User: I'm looking at a surface that seems to ask for two things at once: a greasy patch that wants to be covered, and acidic side chains all around it that want positive partners. How does a small helical binder serve both?

Advisor: That is the problem posed by this target, an acyl carrier protein from Streptomyces. Proteins of this family carry growing acyl chains on a flexible arm attached to a conserved serine. The chain considered here, which may be one domain of a larger protein, is this: MSLYEPVRQCMSQHFNIPVEEITTNATLNDLGMDSLALIELVCVLKEEVHPGLSDADVAVTPDSTFSQAVQAVEAAVASLNAPTDSFPSAALRAAVQK

User: And the binder we start from is a 74-residue minibinder: SIEDYYIRELEPVIRELEYYIYRVRDKRAQRRFLREAERELHYLFGKVRGMPRAMRVLRDALRLKRELKAIAAA

Advisor: Both the structures and the verdicts on binding here come from computation; nobody has measured them. On the target, L36, I39, C43 and V44 offer nonpolar surface, while D34, E40, E47, E48 and D55 bring negative charge. The binder meets them with its second and third helices and the loop between. Each mutant is compared with the incumbent, the best design so far.

User: Let's begin with R49L+K65T+R66I, one mutation in the loop and two in helix 3. What happens?

Advisor: Predicted binding is greatly reduced, so the incumbent stays. In the incumbent, K65 forms a salt bridge with the target's D34 and lies against L36, while R66 hydrogen-bonds to the backbone of H14, contacts F15 and pairs with E40. R49 only grazes D55 and A56. The mutant has no reliable modelled pose, so its new contacts can't be read. Losing three positive charges beside an acidic surface is a likely reason, though the mutations can't be separated.

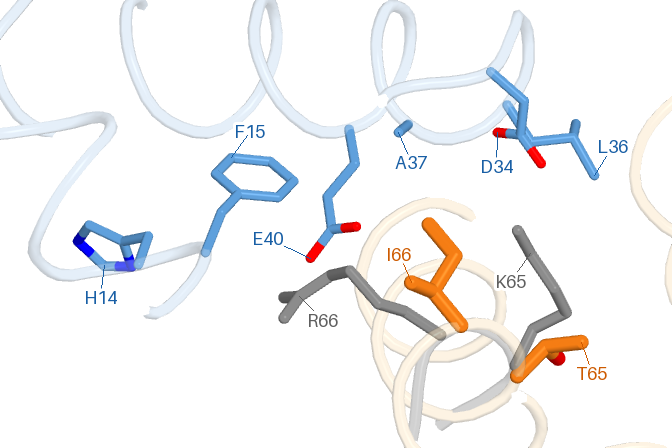
R66I and K65T laid onto the earlier pose, with the old side chains in gray, the new ones in orange and target residues H14, F15, D34, L36, A37 and E40 in blue. The close-ups each come from a single predicted structure, whose polar contacts are dashed; the text goes by what most predictions agree on, which may be fewer bonds.

User: What about a single mutation in helix 3, R59N?

Advisor: It scores far below the incumbent in silico and is not kept. R59 lies against C43 and V44 of the target and forms a salt bridge with E47. Asparagine is shorter and uncharged, so it probably can't replace both roles. The model finds no dependable pose for the mutant, and because this mutation is alone, the predicted loss belongs to it.

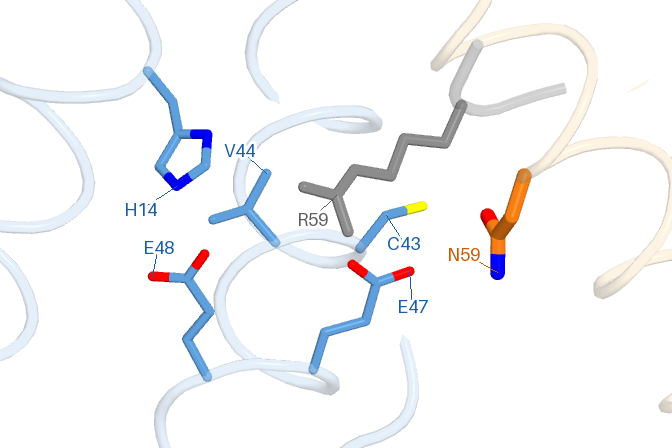
R59N near target residues H14, C43, V44, E47 and E48.

User: Now R49D+L62K+R63H, with one change in the loop and two in helix 3?

Advisor: This mutant underperforms the incumbent by a wide margin in silico, and the incumbent stands. L62 covers L36, I39 and E40 on the target; R49 and R63 make only marginal contacts, with D55 and A56 and with E40 respectively. The prediction doesn't settle on an arrangement. Putting a charged lysine where leucine covers nonpolar surface may be costly, as may an aspartate near D55, but the trio doesn't say which matters most.

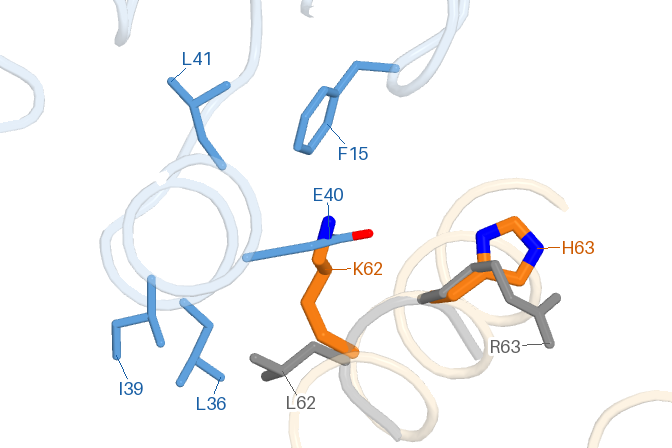
L62K and R63H laid onto the earlier pose, near target residues F15, L36, I39, E40 and L41.

User: Could aromatic rings help? Take F45Y+R49H+M55Y, spanning the end of helix 2, the loop and the start of helix 3.

Advisor: Predicted binding is much reduced, and none of the three is carried forward. F45 rests on the target's I39 and D55, R49 is a weak neighbor of D55 and A56, and M55 lightly touches C43 and D55. No trustworthy pose emerges for the mutant. Added bulk may fit poorly here, but that is only a guess, since the old contacts alone don't explain so large a loss.

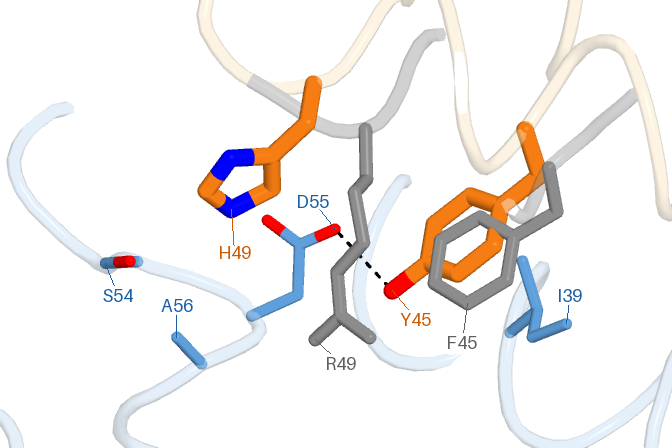
F45Y and R49H near target residues I39, S54, D55 and A56.

User: Next is R59F+R66V, two arginines in helix 3 exchanged for nonpolar residues.

Advisor: The mutant scores below the incumbent, so both arginines remain. This time there is a pose to read, but it has shifted. F59 now lies on I39 and D55 instead of C43 and V44, and the salt bridge with E47 is gone. V66 touches E40 and V44, without the arginine's bonds to H14 and E40. K65 does pick up a salt bridge with E40. The likely reason for the predicted loss is that nonpolar side chains can't answer the target's acids.

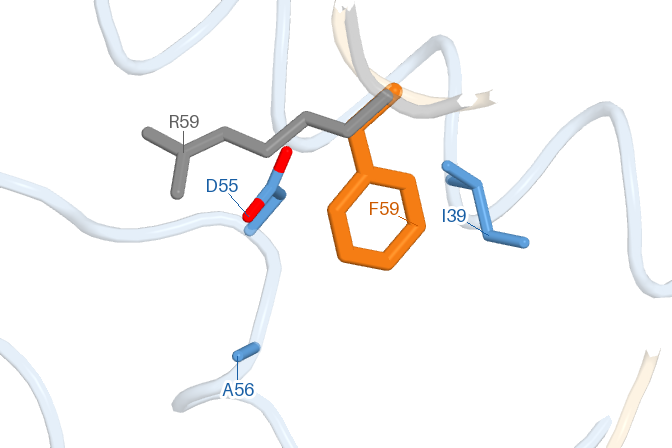
R59F, with the old binder laid onto the new pose, near target residues I39, D55 and A56.

User: How about R56F+K69E, both in helix 3?

Advisor: Predicted affinity is reduced, and the incumbent is unchanged. R56 barely reaches the target's E47, whereas F56 makes firmer contact with it. At the other position, K69 forms a salt bridge with D34, and E69 sets a negative charge near that same aspartate. Like charges repel, which plausibly outweighs the extra contact at 56, though the pair isn't tested separately.

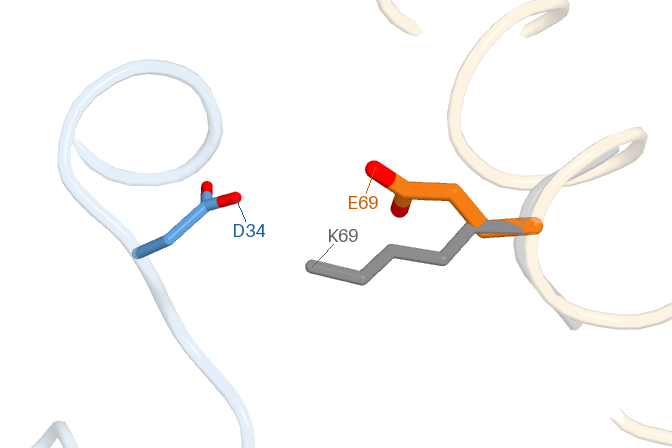
K69E near target residue D34.

User: And F45V+K69E, which joins a helix 2 mutation to that same glutamate?

Advisor: It also underperforms the incumbent in silico and is dropped. V45 keeps contact with I39 but loses D55, and E69 again faces D34 with like charge. Contacts from E38 to L36 and from L62 to I39 disappear, while R49 gains a salt bridge with D55. The charge clash is again a reasonable suspect, but the smaller side chain at 45 could share the blame.

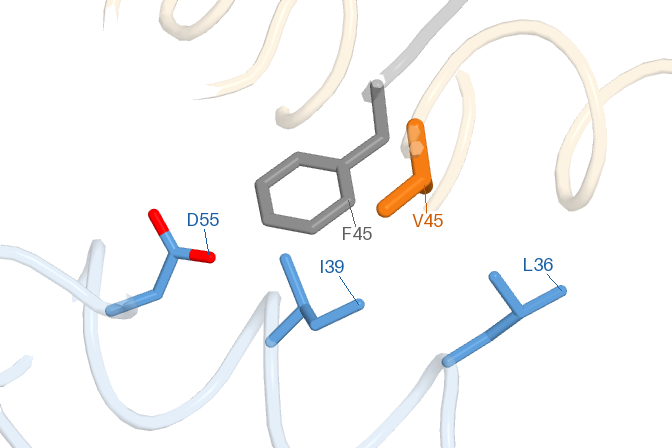
F45V near target residues L36, I39 and D55.

User: What if more of the surface becomes nonpolar, with E38F+F45I in helix 2 and R59V in helix 3?

Advisor: Binding is predicted to be far weaker, so the incumbent holds. E38 lies over L36 but close to D34, an uncomfortable pairing of negative charges; F45 covers I39 and D55; R59 serves C43, V44 and E47. The mutant yields no confident arrangement. Losing the charge at 59 is a plausible contributor, since R59N alone is also predicted to be much worse.

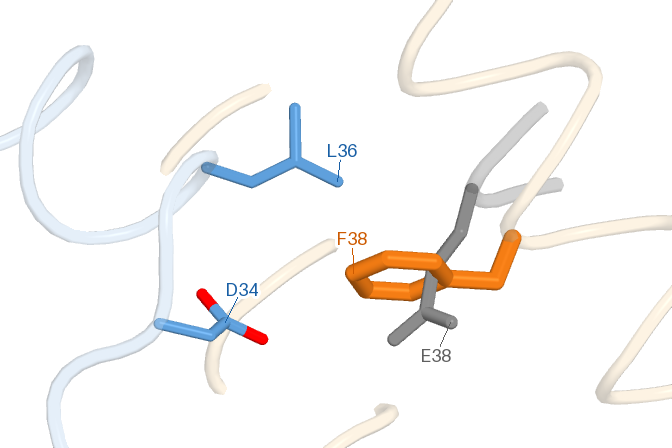
E38F laid onto the earlier pose, near target residues D34 and L36.

User: Then F45N+D60E+K65R: one mutation in helix 2, two in helix 3.

Advisor: This mutant outperforms the incumbent in silico, and all three mutations are carried forward. N45 still touches I39 and now hydrogen-bonds to D55. R65 keeps the lysine's salt bridge with D34 and its contact with L36. Position 60 has no steady target contact before or after. R49 also gains a salt bridge with D55. A polar side chain beside an aspartate may help, but the gain belongs to the set, not to any one member.

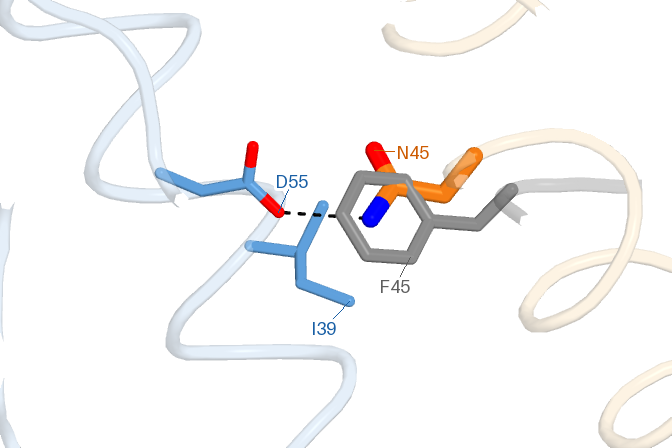
F45N near target residues I39 and D55.

User: With those in place, does E38Q in helix 2 relieve the awkward charge near D34?

Advisor: Predicted binding is essentially unchanged, so the incumbent keeps E38. Q38 still lies against L36 and removes the like charge near D34. That relief apparently counts for little here, perhaps because the contact with L36 is the same either way.

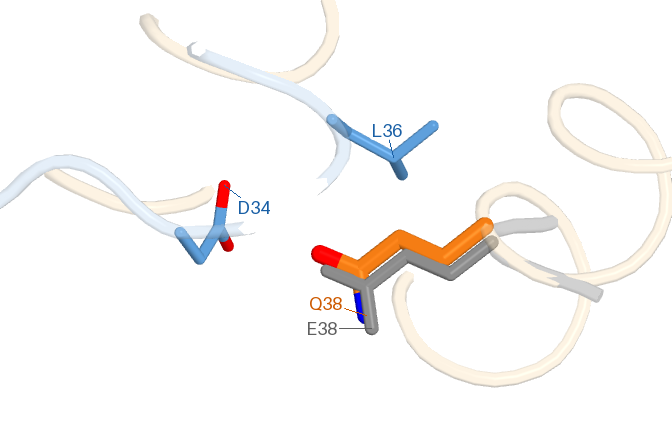
E38Q near target residues D34 and L36.

User: R66K keeps the positive charge in helix 3. Is that enough?

Advisor: No: the mutant scores below the incumbent, and R66 stays. Yet K66 keeps the hydrogen bond to the backbone of H14, the contact with F15 and the salt bridge with E40. The listed contacts therefore don't explain the predicted loss. It comes from this mutation alone, so the model favors arginine over lysine at 66 for reasons these contacts leave unseen.

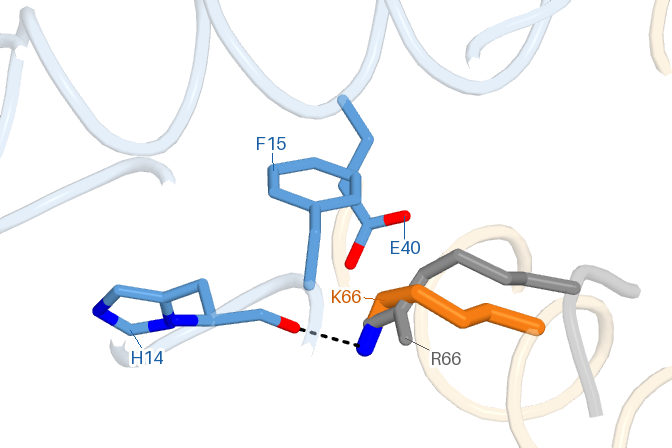
R66K near target residues H14, F15 and E40.

User: Consider E38F+L41N, both in helix 2.

Advisor: This pair is predicted to bind far less well, and neither mutation is kept. E38 contacts L36 despite its proximity to D34, while L41 only brushes L36. The computed complex loses any dependable pose. Since L41 has so little target contact, the interface doesn't explain the size of the drop, and the two mutations can't be told apart.

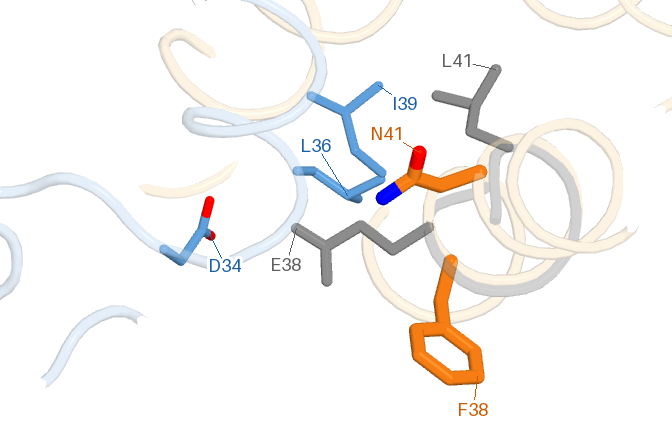
E38F and L41N laid onto the earlier pose, near target residues D34, L36 and I39.

User: What does H42R in helix 2 do together with M55V in helix 3?

Advisor: Predicted binding is improved, and both mutations join the incumbent. R42 keeps the histidine's hydrogen bond to S35 and contact with L36. V55 rests properly on C43, which M55 only grazed, and R56 now contacts E47. A compact nonpolar side chain seems to suit C43, while the added positive charge at 42 suits an acidic surface. How the gain divides between them is unknown.

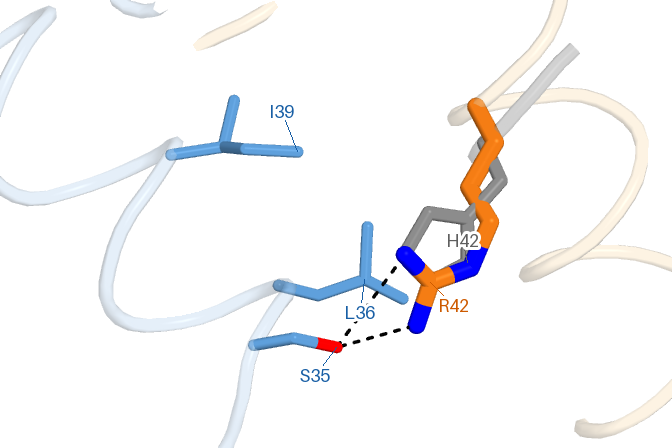
H42R near target residues S35, L36 and I39.

User: Now R42Q+R49K+V55E, touching helix 2, the loop and helix 3.

Advisor: The mutant underperforms the incumbent in silico, so R42, R49 and V55 stay. Q42 keeps L36 but loses the hydrogen bond to S35. K49 keeps the salt bridge with D55 but loses contact with A56. E55 gives up C43 for a salt bridge with the target's K46. That new bond evidently doesn't offset the rest in the prediction, though which loss weighs most is unresolved.

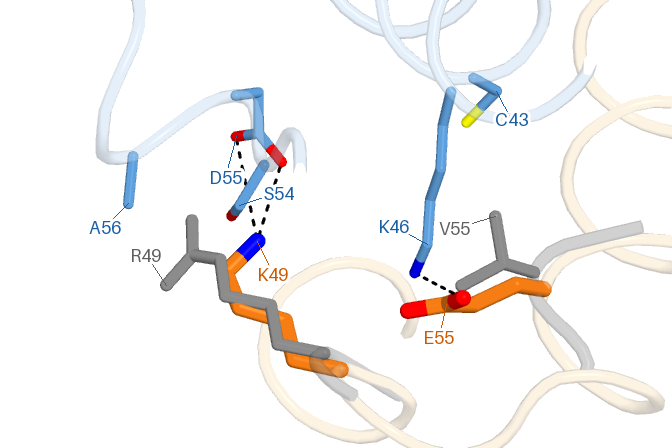
R49K and V55E near target residues C43, K46, S54, D55 and A56.

User: And R59H+L62N, both in helix 3?

Advisor: Predicted affinity falls sharply, and the incumbent stands. By now R59 contacts C43, V44 and E47 and forms salt bridges with both E47 and E48, while L62 covers L36, I39 and E40. No reliable pose survives the double mutation. Weakening a charged contact and a nonpolar one together is a likely cause.

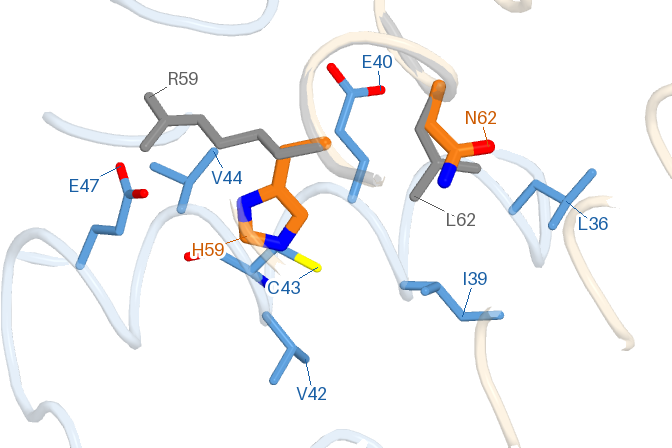
R59H and L62N laid onto the earlier pose, near target residues L36, I39, E40, V42, C43, V44 and E47.

User: R49V+L62E swaps character the other way: nonpolar in the loop, acidic in helix 3.

Advisor: It scores far below the incumbent, and both original residues remain. R49 holds D55 by a salt bridge and touches A56; valine has no charge to offer. L62 covers L36 and I39 beside E40, where a glutamate would bring like charge. The model gives no confident pose, and both changes plausibly hurt.

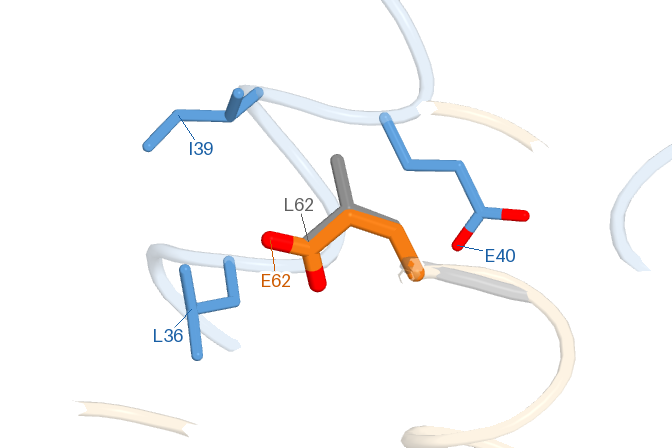
L62E laid onto the earlier pose, near target residues L36, I39 and E40.

User: What about R49F+R56Y+L62G, in the loop and helix 3?

Advisor: Predicted binding is much reduced, so none is adopted, even though F49 makes many new contacts: V42, C43, K46, L53, S54 and D55. The pose shifts, Y56 has no steady partner, and G62 barely meets E40. N45 loses its hydrogen bond to D55, and R59 loses C43 and its salt bridge with E47. More contact at one position seems unable to repay the lost charge pairs and leucine surface.

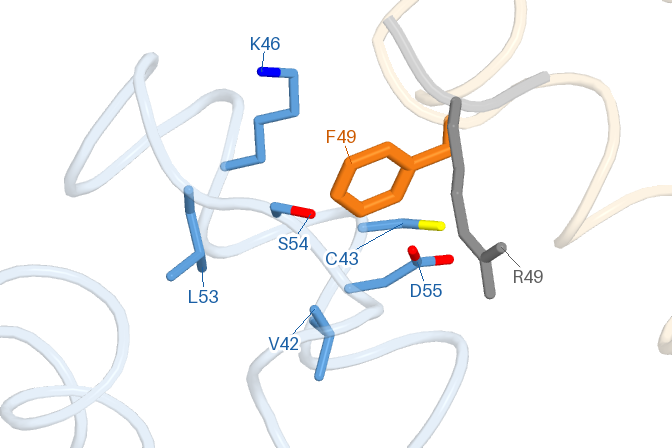
R49F, with the old binder laid onto the new pose, near target residues V42, C43, K46, L53, S54 and D55.

User: And P12R, over in helix 1?

Advisor: This single mutation outperforms the incumbent in silico and is carried forward. Neither P12 nor R12 has a steady target contact, so the interface doesn't explain the gain. Proline often disrupts helices, so an effect on the binder's own fold is possible, but that is an inference.

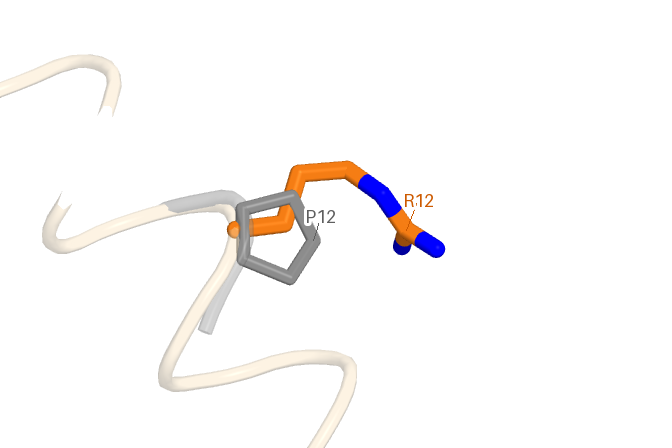
P12R in helix 1, with no target residue close enough to be drawn.

User: Where does that leave the design?

Advisor: The P12R mutant is the best overall, predicted to bind far better than the starting design. It carries P12R, H42R, F45N, M55V, D60E and K65R: SIEDYYIRELERVIRELEYYIYRVRDKRAQRRFLREAERELRYLNGKVRGMPRAVRVLREALRLRRELKAIAAA

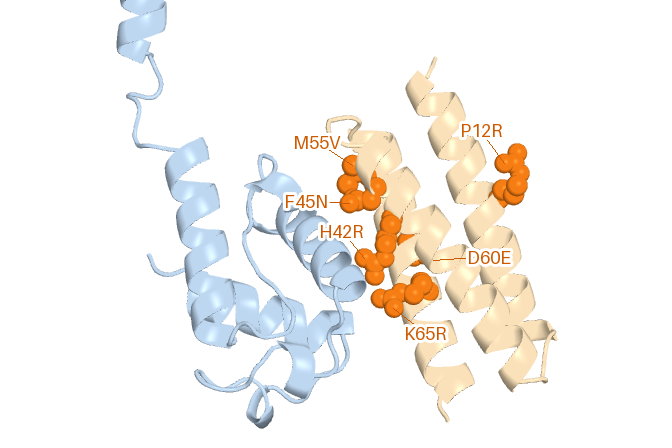
The whole final complex, with the target in pale blue, the binder in pale orange and the side chains that differ from the start as orange spheres.

User: So what does this target want from a binder?

Advisor: The predictions favor a nonpolar center framed by positive charge. At 62, leucine covers L36 and I39; lysine, asparagine, glutamate and glycine all appear in much weaker mutants, though always with other mutations. At 55, compact valine suits C43, and tyrosine and glutamate appear only in losing sets.

Around that center, arginine is favored. The case is firmest at 59, where asparagine alone is predicted to be far worse, and at 66, where even lysine alone loses ground. R59 answers E47 and E48; R66 answers E40 and reaches H14 and F15. At 49, arginine pairs with D55, and every replacement sits in a losing combination. Positions 65 and 69 want positive charge facing D34; glutamate at 69 loses in both mutants that carry it. R42 bonds to S35 and belongs to a winning pair.

At 45, asparagine, touching I39 and bonding to D55, arrives in a winning set, while tyrosine, valine and isoleucine appear in losing ones. Position 38 is tolerant of glutamate or glutamine, but phenylalanine there appears only in mutants that do far worse.

So the things to avoid are acids facing D34, E40 or D55, polar or charged replacements for L62, and nonpolar replacements for the key arginines. P12R adds a caution: a mutation far from the interface can improve the prediction, and contacts alone won't reveal why.